# Design review: a minibinder for a DUF86 domain-containing protein

The surface under review belongs to a DUF86 domain-containing protein from Spirochaetaceae. It consists of helical stretches that mix hydrophobic and charged side chains, joined by an acidic loop. The binder is a 67-residue miniprotein with three helices.

Target sequence: MHYNGVVQRKIAMLDDQLLQIEKHISSLSYEEFKDNWLLKSGAERALQVAVEIMIDIAERIIALNNAGPAESAAKAMEKLESLEIIKSAEPYRSMVKFRNIIVHEYEEIDPQIMWDLLQNRLDDFRAFRDELDQVK

Starting binder sequence: EPNYDDYNPEQKEILDEVREILEKADEPRKAANEAVWEVIEQYDEEDAKKLLKLIQVIALEIKEAQQ

Computed backbone of the complex, before any changes:
Amino acid sequence: MHYNGVVQRKIAMLDDQLLQIEKHISSLSYEEFKDNWLLKSGAERALQVAVEIMIDIAERIIALNNAGPAESAAKAMEKLESLEIIKSAEPYRSMVKFRNIIVHEYEEIDPQIMWDLLQNRLDDFRAFRDELDQVK
Amino acid sequence: EPNYDDYNPEQKEILDEVREILEKADEPRKAANEAVWEVIEQYDEEDAKKLLKLIQVIALEIKEAQQ
């Protein structure tokens, strides 16, 4: 891997964010989570931050390849695919779409959807990091 | 408030299928979450957001009917 120290630092920030989510939120029961507005607000923010770090990494890699900028965060994932940095824009494009959907309207979304993301989809962020580590 | 009549025929077909799936599911909450992610994957942000609003209403109606 030949990314500069800024990209490497962003990858470390992503890893740390995921560890904090797992340690403090994903370890709880749904019953502890569903009625706690502070935990729900914290989970929403933490996932938003994780997605924003992923987007920032993508845009920096695009710039390093003189291929940018992308028209949107979702297009940034498509551009990484076209550069063969990642094998496919999915699931990362869907993660970006989800963040955009929840940013302002989370209050209308059933907390069980957020809970399932916390339990079942954090590995998509790790897959993103792993793909970046494999690129030459 | 989401209104079924505001959806186009293709979207209505998806929503009808989701309702049937949720009505038959042993765990409608888990089934709703699977439907949500399939919609996010297949549609652009605006269409996905519109579909998700009614899917959440459907899921809540089914949950309340089982209480």

All structures and effects on binding here are computed, so they are plausible estimates rather than measurements. Each variant is made from the best design so far and compared with it. At first that is the starting design, which has no reliably predicted placement on the target.

## 1. K53A

The binder carrying K53A is predicted to underperform the starting design in binding the target. The replacement removes a long, positive side chain from helix 3. Neither design has a dependable pose, so contacts cannot explain the loss, and K53 stays.

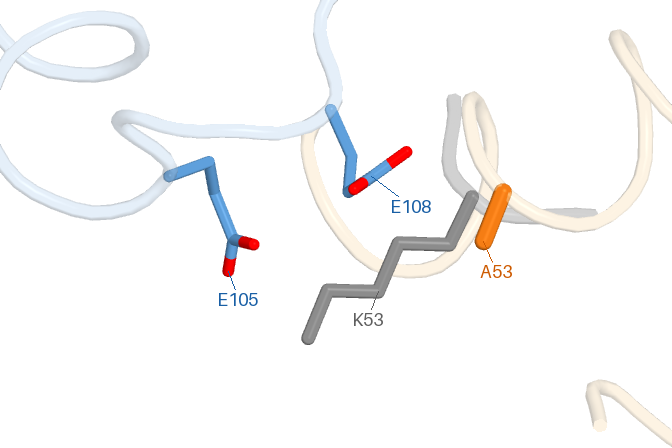
K53A near target E105 and E108, with the old side chain in gray, the new one in orange and target residues in blue. Each close-up shows one of several predicted models, with close polar atoms joined by dashes; some don't hold up in repeat predictions, and the text doesn't count them.

## 2. V36S+L52V

What V36S+L52V produces is essentially unaltered predicted binding. Position 36 in helix 2 becomes polar, and position 52 in helix 3 gets a shorter hydrophobic side chain. The placement remains uncertain, so this says little about either position. Neither replacement is kept.

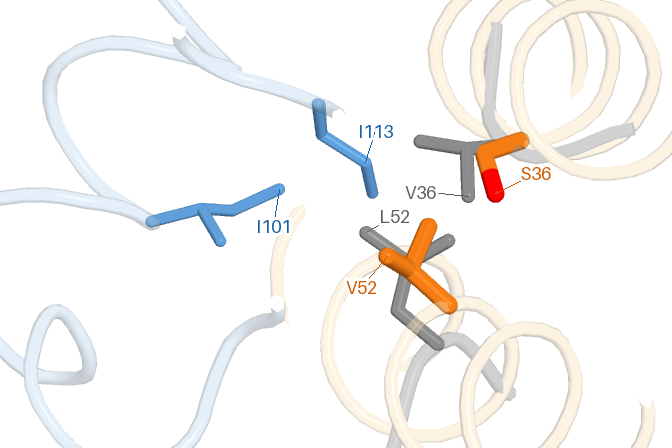
V36S+L52V with target I101 and I113.

## 3. N33F+K49A+K53A

The binder is modified through N33F+K49A+K53A, and its predicted affinity falls. Helix 2 gains an aromatic ring while helix 3 loses two lysines. The result agrees with that of K53A alone, but there is no trustworthy pose to interpret and the individual effects are mixed together. The starting design stands.

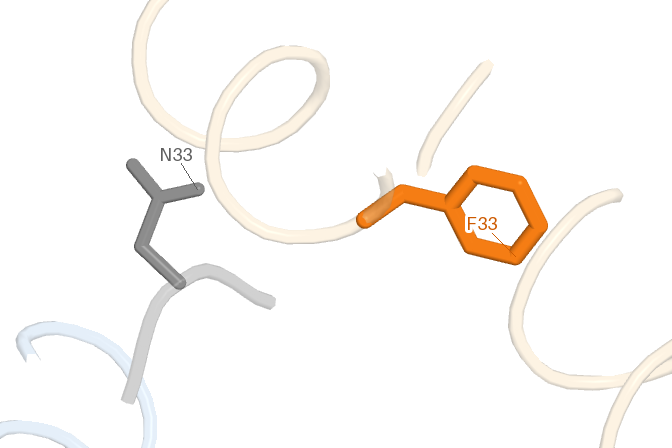
N33F, with the old binder superimposed on the new pose and no target residue near enough to draw.

## 4. I40D

Adding I40D to the binder is expected to make binding weaker. A hydrophobic side chain in helix 2 becomes a short, charged one that generally favors helices less. Either property could matter, though no reliable contacts are available to decide. I40 stays.

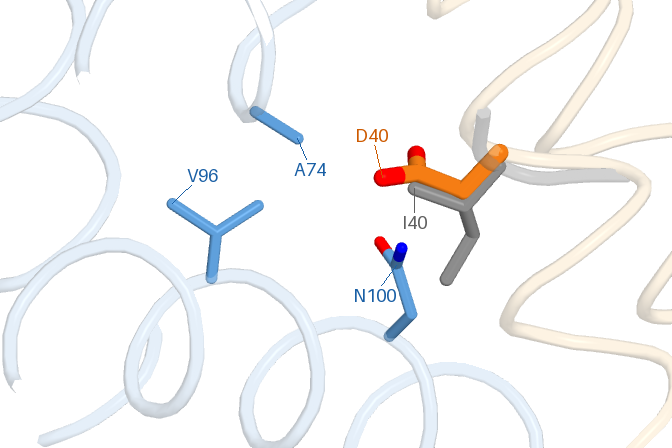
I40D with target A74, V96 and N100, the old binder superimposed on the new pose.

## 5. N33F

When it comes to N33F alone, predicted binding gets far better. The previously uncertain binder now has a defined pose, with F33 in helix 2 lying against target D116, L117 and R121. The ring probably offers the leucine and the carbon portions of its charged neighbors a broad nonpolar surface that asparagine lacks.

N33F is carried forward. Variant 3 contains it too, so removing both lysines there appears to outweigh its benefit.

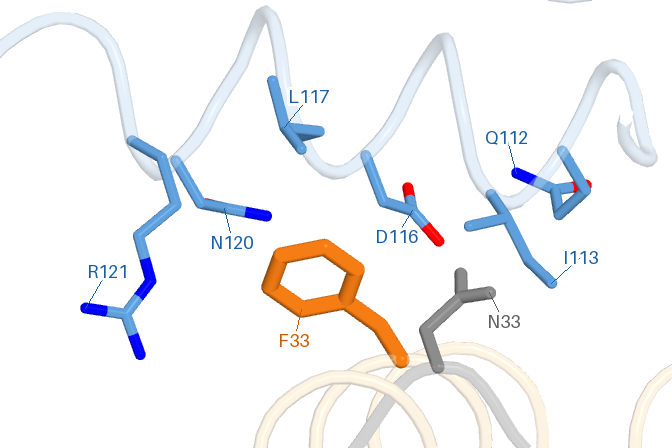
N33F with target Q112, I113, D116, L117, N120 and R121.

## 6. E45R

Modelled binding under E45R is severely impaired. Binder E45, early in helix 3, rests against target K97 and N100 and hydrogen-bonds to N100. With arginine there, the binder can no longer be placed with confidence. The charge reversal plausibly removes a hydrogen-bond acceptor and brings repulsion from target K97. E45 stays.

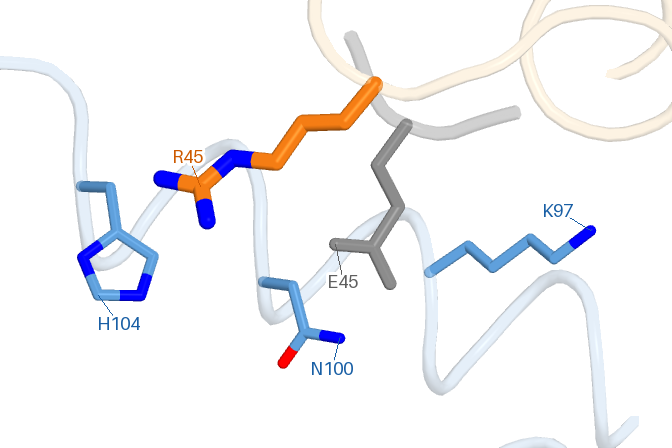
E45R with target K97, N100 and H104.

## 7. I40L

The binder carrying I40L is predicted to outperform the best design so far. Binder I40 touches target S94, K97 and F98. Leucine keeps the contacts with K97 and F98, including a backbone hydrogen bond to K97.

Elsewhere, binder R29 gains a salt bridge to target D110, while binder F33, V36 and W37 lose contact with target R121, I113 and F98, respectively. Moving the side-chain branch away from the backbone may let helix 2 settle differently, although this mixed exchange does not fully explain the gain. I40L is carried forward.

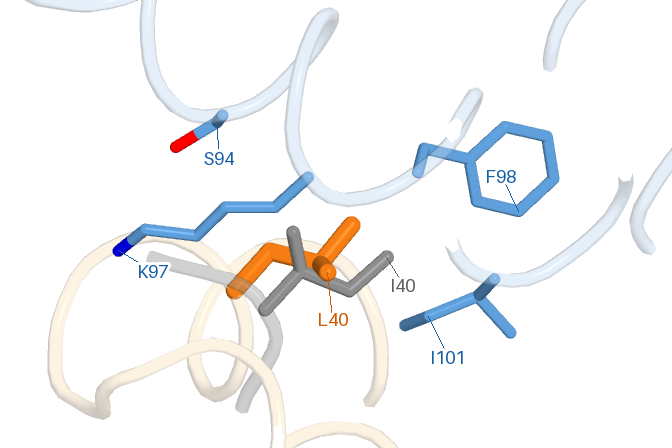
I40L with target S94, K97, F98 and I101.

## 8. L40I+Q56N

What L40I+Q56N produces is much weaker predicted binding. Beforehand, binder L40 meets target K97 and F98, while binder Q56 in helix 3 hydrogen-bonds to the backbone of target D110 and lies against D110 and I113. Afterward, no dependable pose remains.

Isoleucine at position 40 supports a defined pose in variant 5, which points to Q56N as the reason it disappears. Asparagine keeps the amide but is one carbon shorter, and may not reach the loop. Neither replacement is kept.

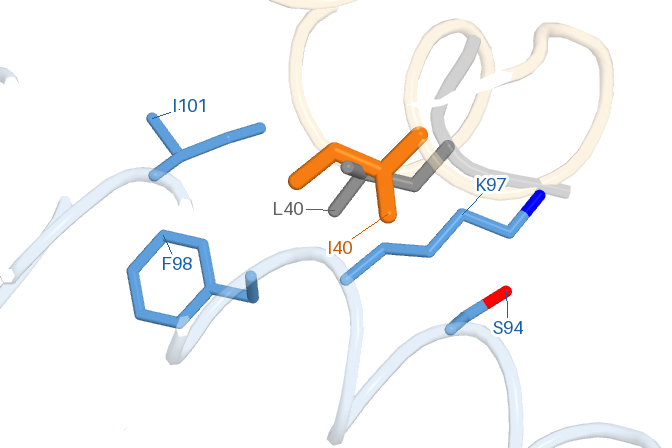
L40I with target S94, K97, F98 and I101.

## 9. D44E

The binder is modified through D44E, and its computed affinity holds about steady. Binder D44, in the loop between helices 2 and 3, only grazes target K97, and the longer glutamate has no consistent partner. Binder K49 gains packing and a salt bridge with target E105, without evident net benefit. D44 stays.

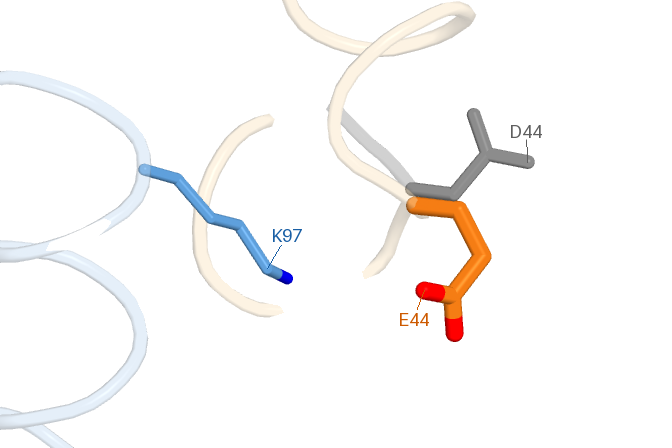
D44E with target K97.

## 10. L40Y

Adding L40Y is expected to make binding far weaker. Leucine's packing against target K97 and F98, and its backbone hydrogen bond to K97, give way to an uncertain placement. Tyrosine's rigid ring and polar tip are probably too much to accommodate where the chains approach so closely. L40 stays.

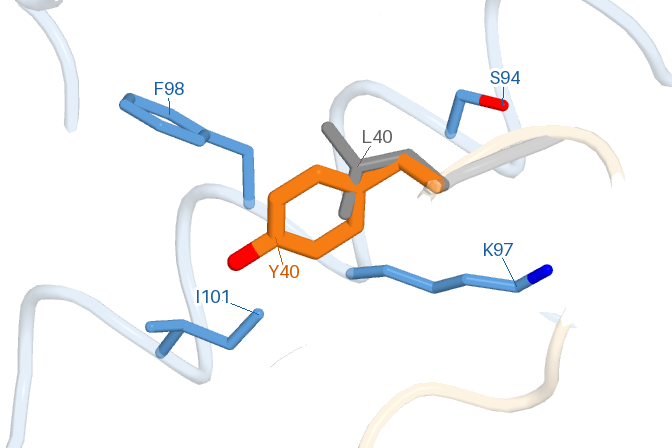
L40Y with target S94, K97, F98 and I101, the variant superimposed on the earlier design's pose.

## 11. Q66R

With Q66R, predicted binding stays about where it was. Position 66 lies at the end of helix 3, where neither glutamine nor arginine makes lasting contact with the target. The added charge seems to find no partner, and the replacement is not kept.

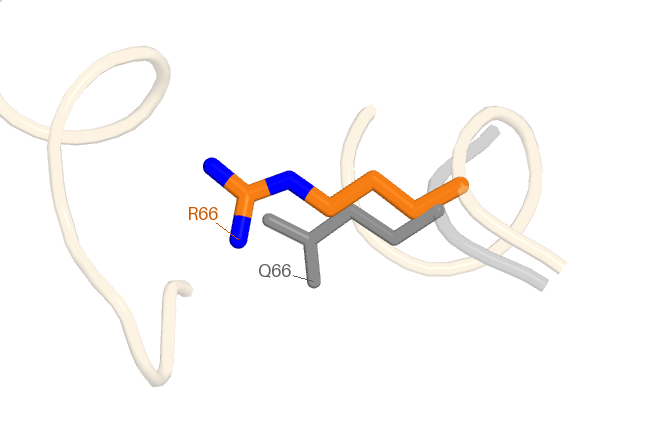
Q66R, with no target residue near enough to draw.

## 12. F33L+E45Y+Q56W

Modelled binding under F33L+E45Y+Q56W is greatly impaired, and the pose becomes unreliable. Leucine takes away the ring that covers target I113, D116 and L117. Tyrosine replaces the carboxylate at target N100, and tryptophan puts a bulky ring where glutamine bonds to the backbone of target D110. Any of these could hurt, and their shares cannot be separated. None is kept.

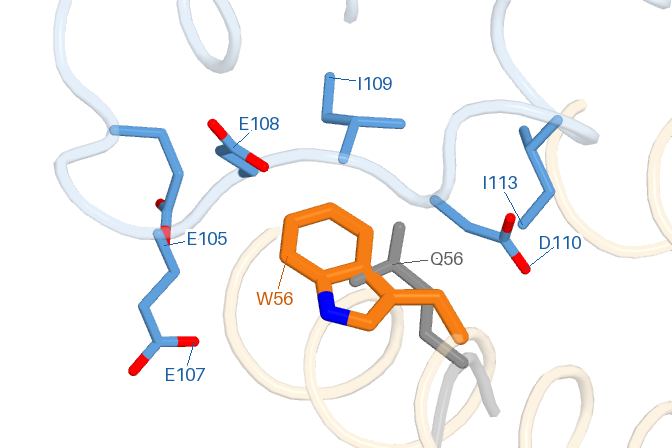
Q56W with target E105, E107, E108, I109, D110 and I113.

## 13. Q56E

The binder carrying Q56E is predicted to underperform the best design so far by a wide margin, and it loses its defined pose. Glutamate has glutamine's reach but cannot donate a hydrogen bond to the backbone of target D110, and it brings negative charge to an acidic loop. Together with Q56N, this suggests that both length and a neutral amide matter. Q56 stays.

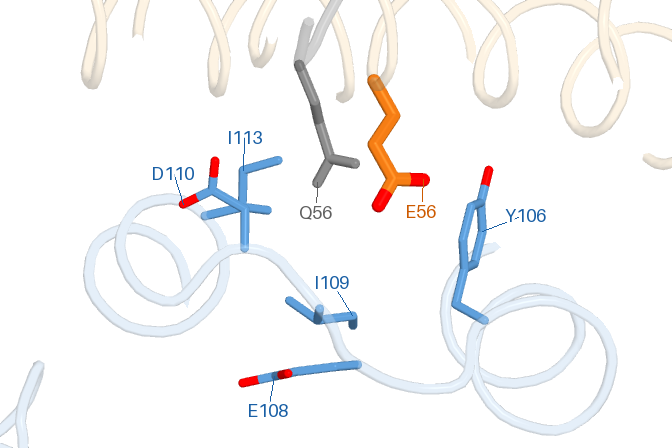
Q56E with target Y106, E108, I109, D110 and I113.

## 14. E1G+Y43H

What E1G+Y43H produces is tighter predicted binding. The binder's first residue has no stable target contact in either form. Position 43, in the loop after helix 2, makes a backbone hydrogen bond to target K97 as either tyrosine or histidine. The contacts do not explain the gain, and neither replacement can be credited alone. Both are carried forward.

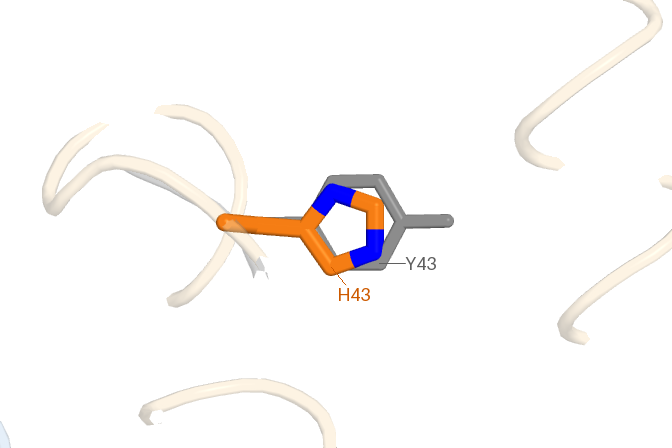
Y43H, with no target residue within drawing range.

## 15. K49A+L60I+K63E

The binder is modified through K49A+L60I+K63E, all in helix 3, and its predicted affinity rises. In the best design so far, binder K49 touches target I101 and E105 and forms a salt bridge with E105. Alanine retains only the contact with I101. Binder I60 brushes target D110, where L60 has no regular contact, and position 63 stays out of the interface.

The salt bridge thus seems dispensable in this setting, but the gain belongs to the group. All three replacements are carried forward.

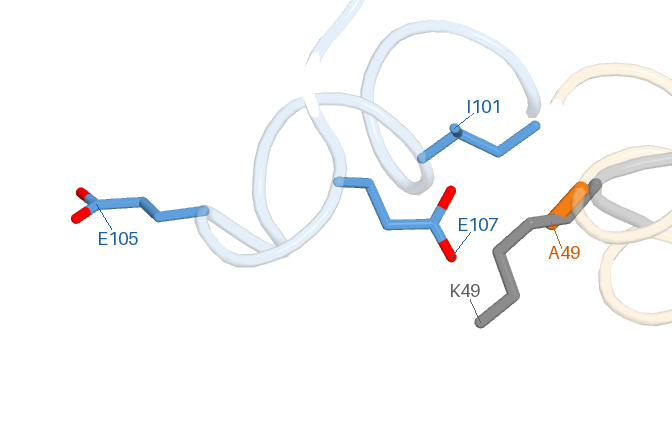
K49A with target I101, E105 and E107.

## 16. A49L

Adding A49L is expected to make binding weaker. Leucine keeps alanine's contact with target I101 and also reaches E105, but unlike lysine it cannot pair with that charge. Binder Q56 gains contact with target I113. Meanwhile, binder K30 loses its packing on target Q112 and its salt bridge to D116, and binder L40 loses contact with target S94.

The extra nonpolar bulk may shift the binder at the expense of helix 2. A49 stays.

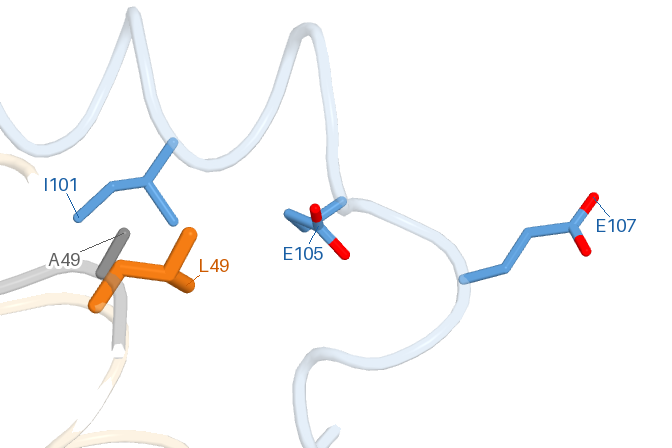
A49L with target I101, E105 and E107.

## 17. E13K+V39A+K50R

When it comes to E13K+V39A+K50R, predicted binding gets far worse, and the placement becomes uncertain. The original residues, one in each helix, make no sustained contact with the target, so direct contacts do not explain the loss. A change in the binder's own packing or charge balance is possible. None of the replacements is kept.

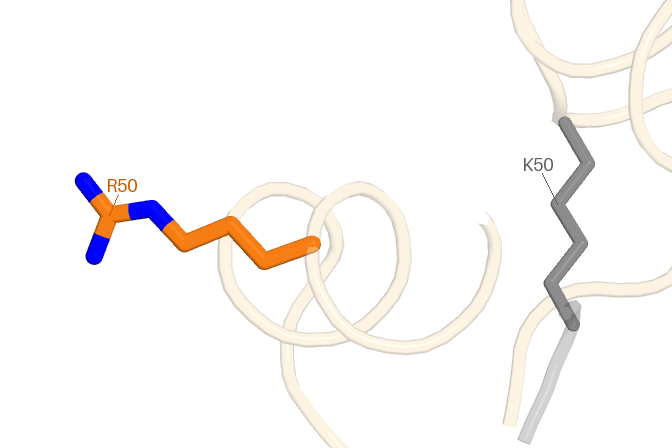
K50R, with the variant superimposed on the earlier design's pose and no target residue near enough to draw.

## The resulting design

The best design overall is variant 15, which carries E1G+N33F+I40L+Y43H+K49A+L60I+K63E. It is predicted to bind far better than the starting design, with a confidently modelled interface.

Final binder sequence: GPNYDDYNPEQKEILDEVREILEKADEPRKAAFEAVWEVLEQHDEEDAAKLLKLIQVIAIEIEEAQQ

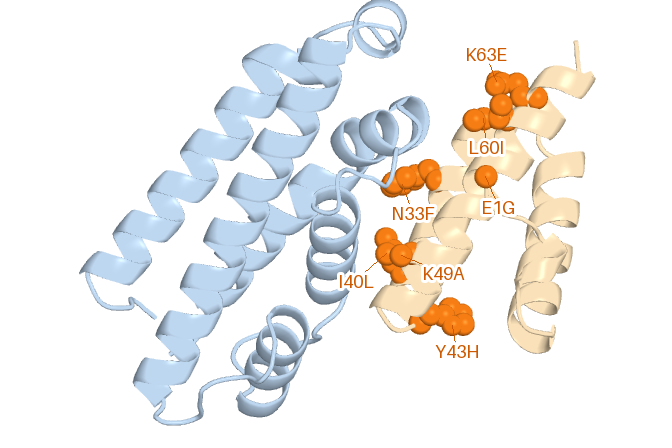
The whole final complex, with the target in pale blue, the binder in pale orange and side chains that differ from the start as orange spheres.

## What this target wants from a binder

The predictions favor a hydrophobic face on binder helix 2. Phenylalanine at position 33, the only single replacement to give a large gain, covers target I113, D116 and L117. Position 40 meets target S94, K97 and F98 and appears to need a medium-sized aliphatic side chain, with leucine ahead of isoleucine. Between them, binder W37 lies against target S94, M95 and R121. Binder R29 and K30 add salt bridges to target D110 and D116, respectively, although they and W37 are untested by replacement.

On helix 3, the predictions favor specific polar groups: glutamate at position 45 for target N100, and glutamine at position 56 for the backbone of target E108 and D110. Alanine suits position 49, beside target I101, better than leucine does. Binder L52 meets target F98 and binder K53 meets target E107, though both are varied only in designs with uncertain poses.

The predictions disfavor aspartate or tyrosine at position 40, a charge reversal at 45, added nonpolar bulk at 49, and a shorter or acidic side chain at 56. They also argue for caution in replacing several residues outside the interface together, since the modelled pose can be lost with every contacting residue left unchanged.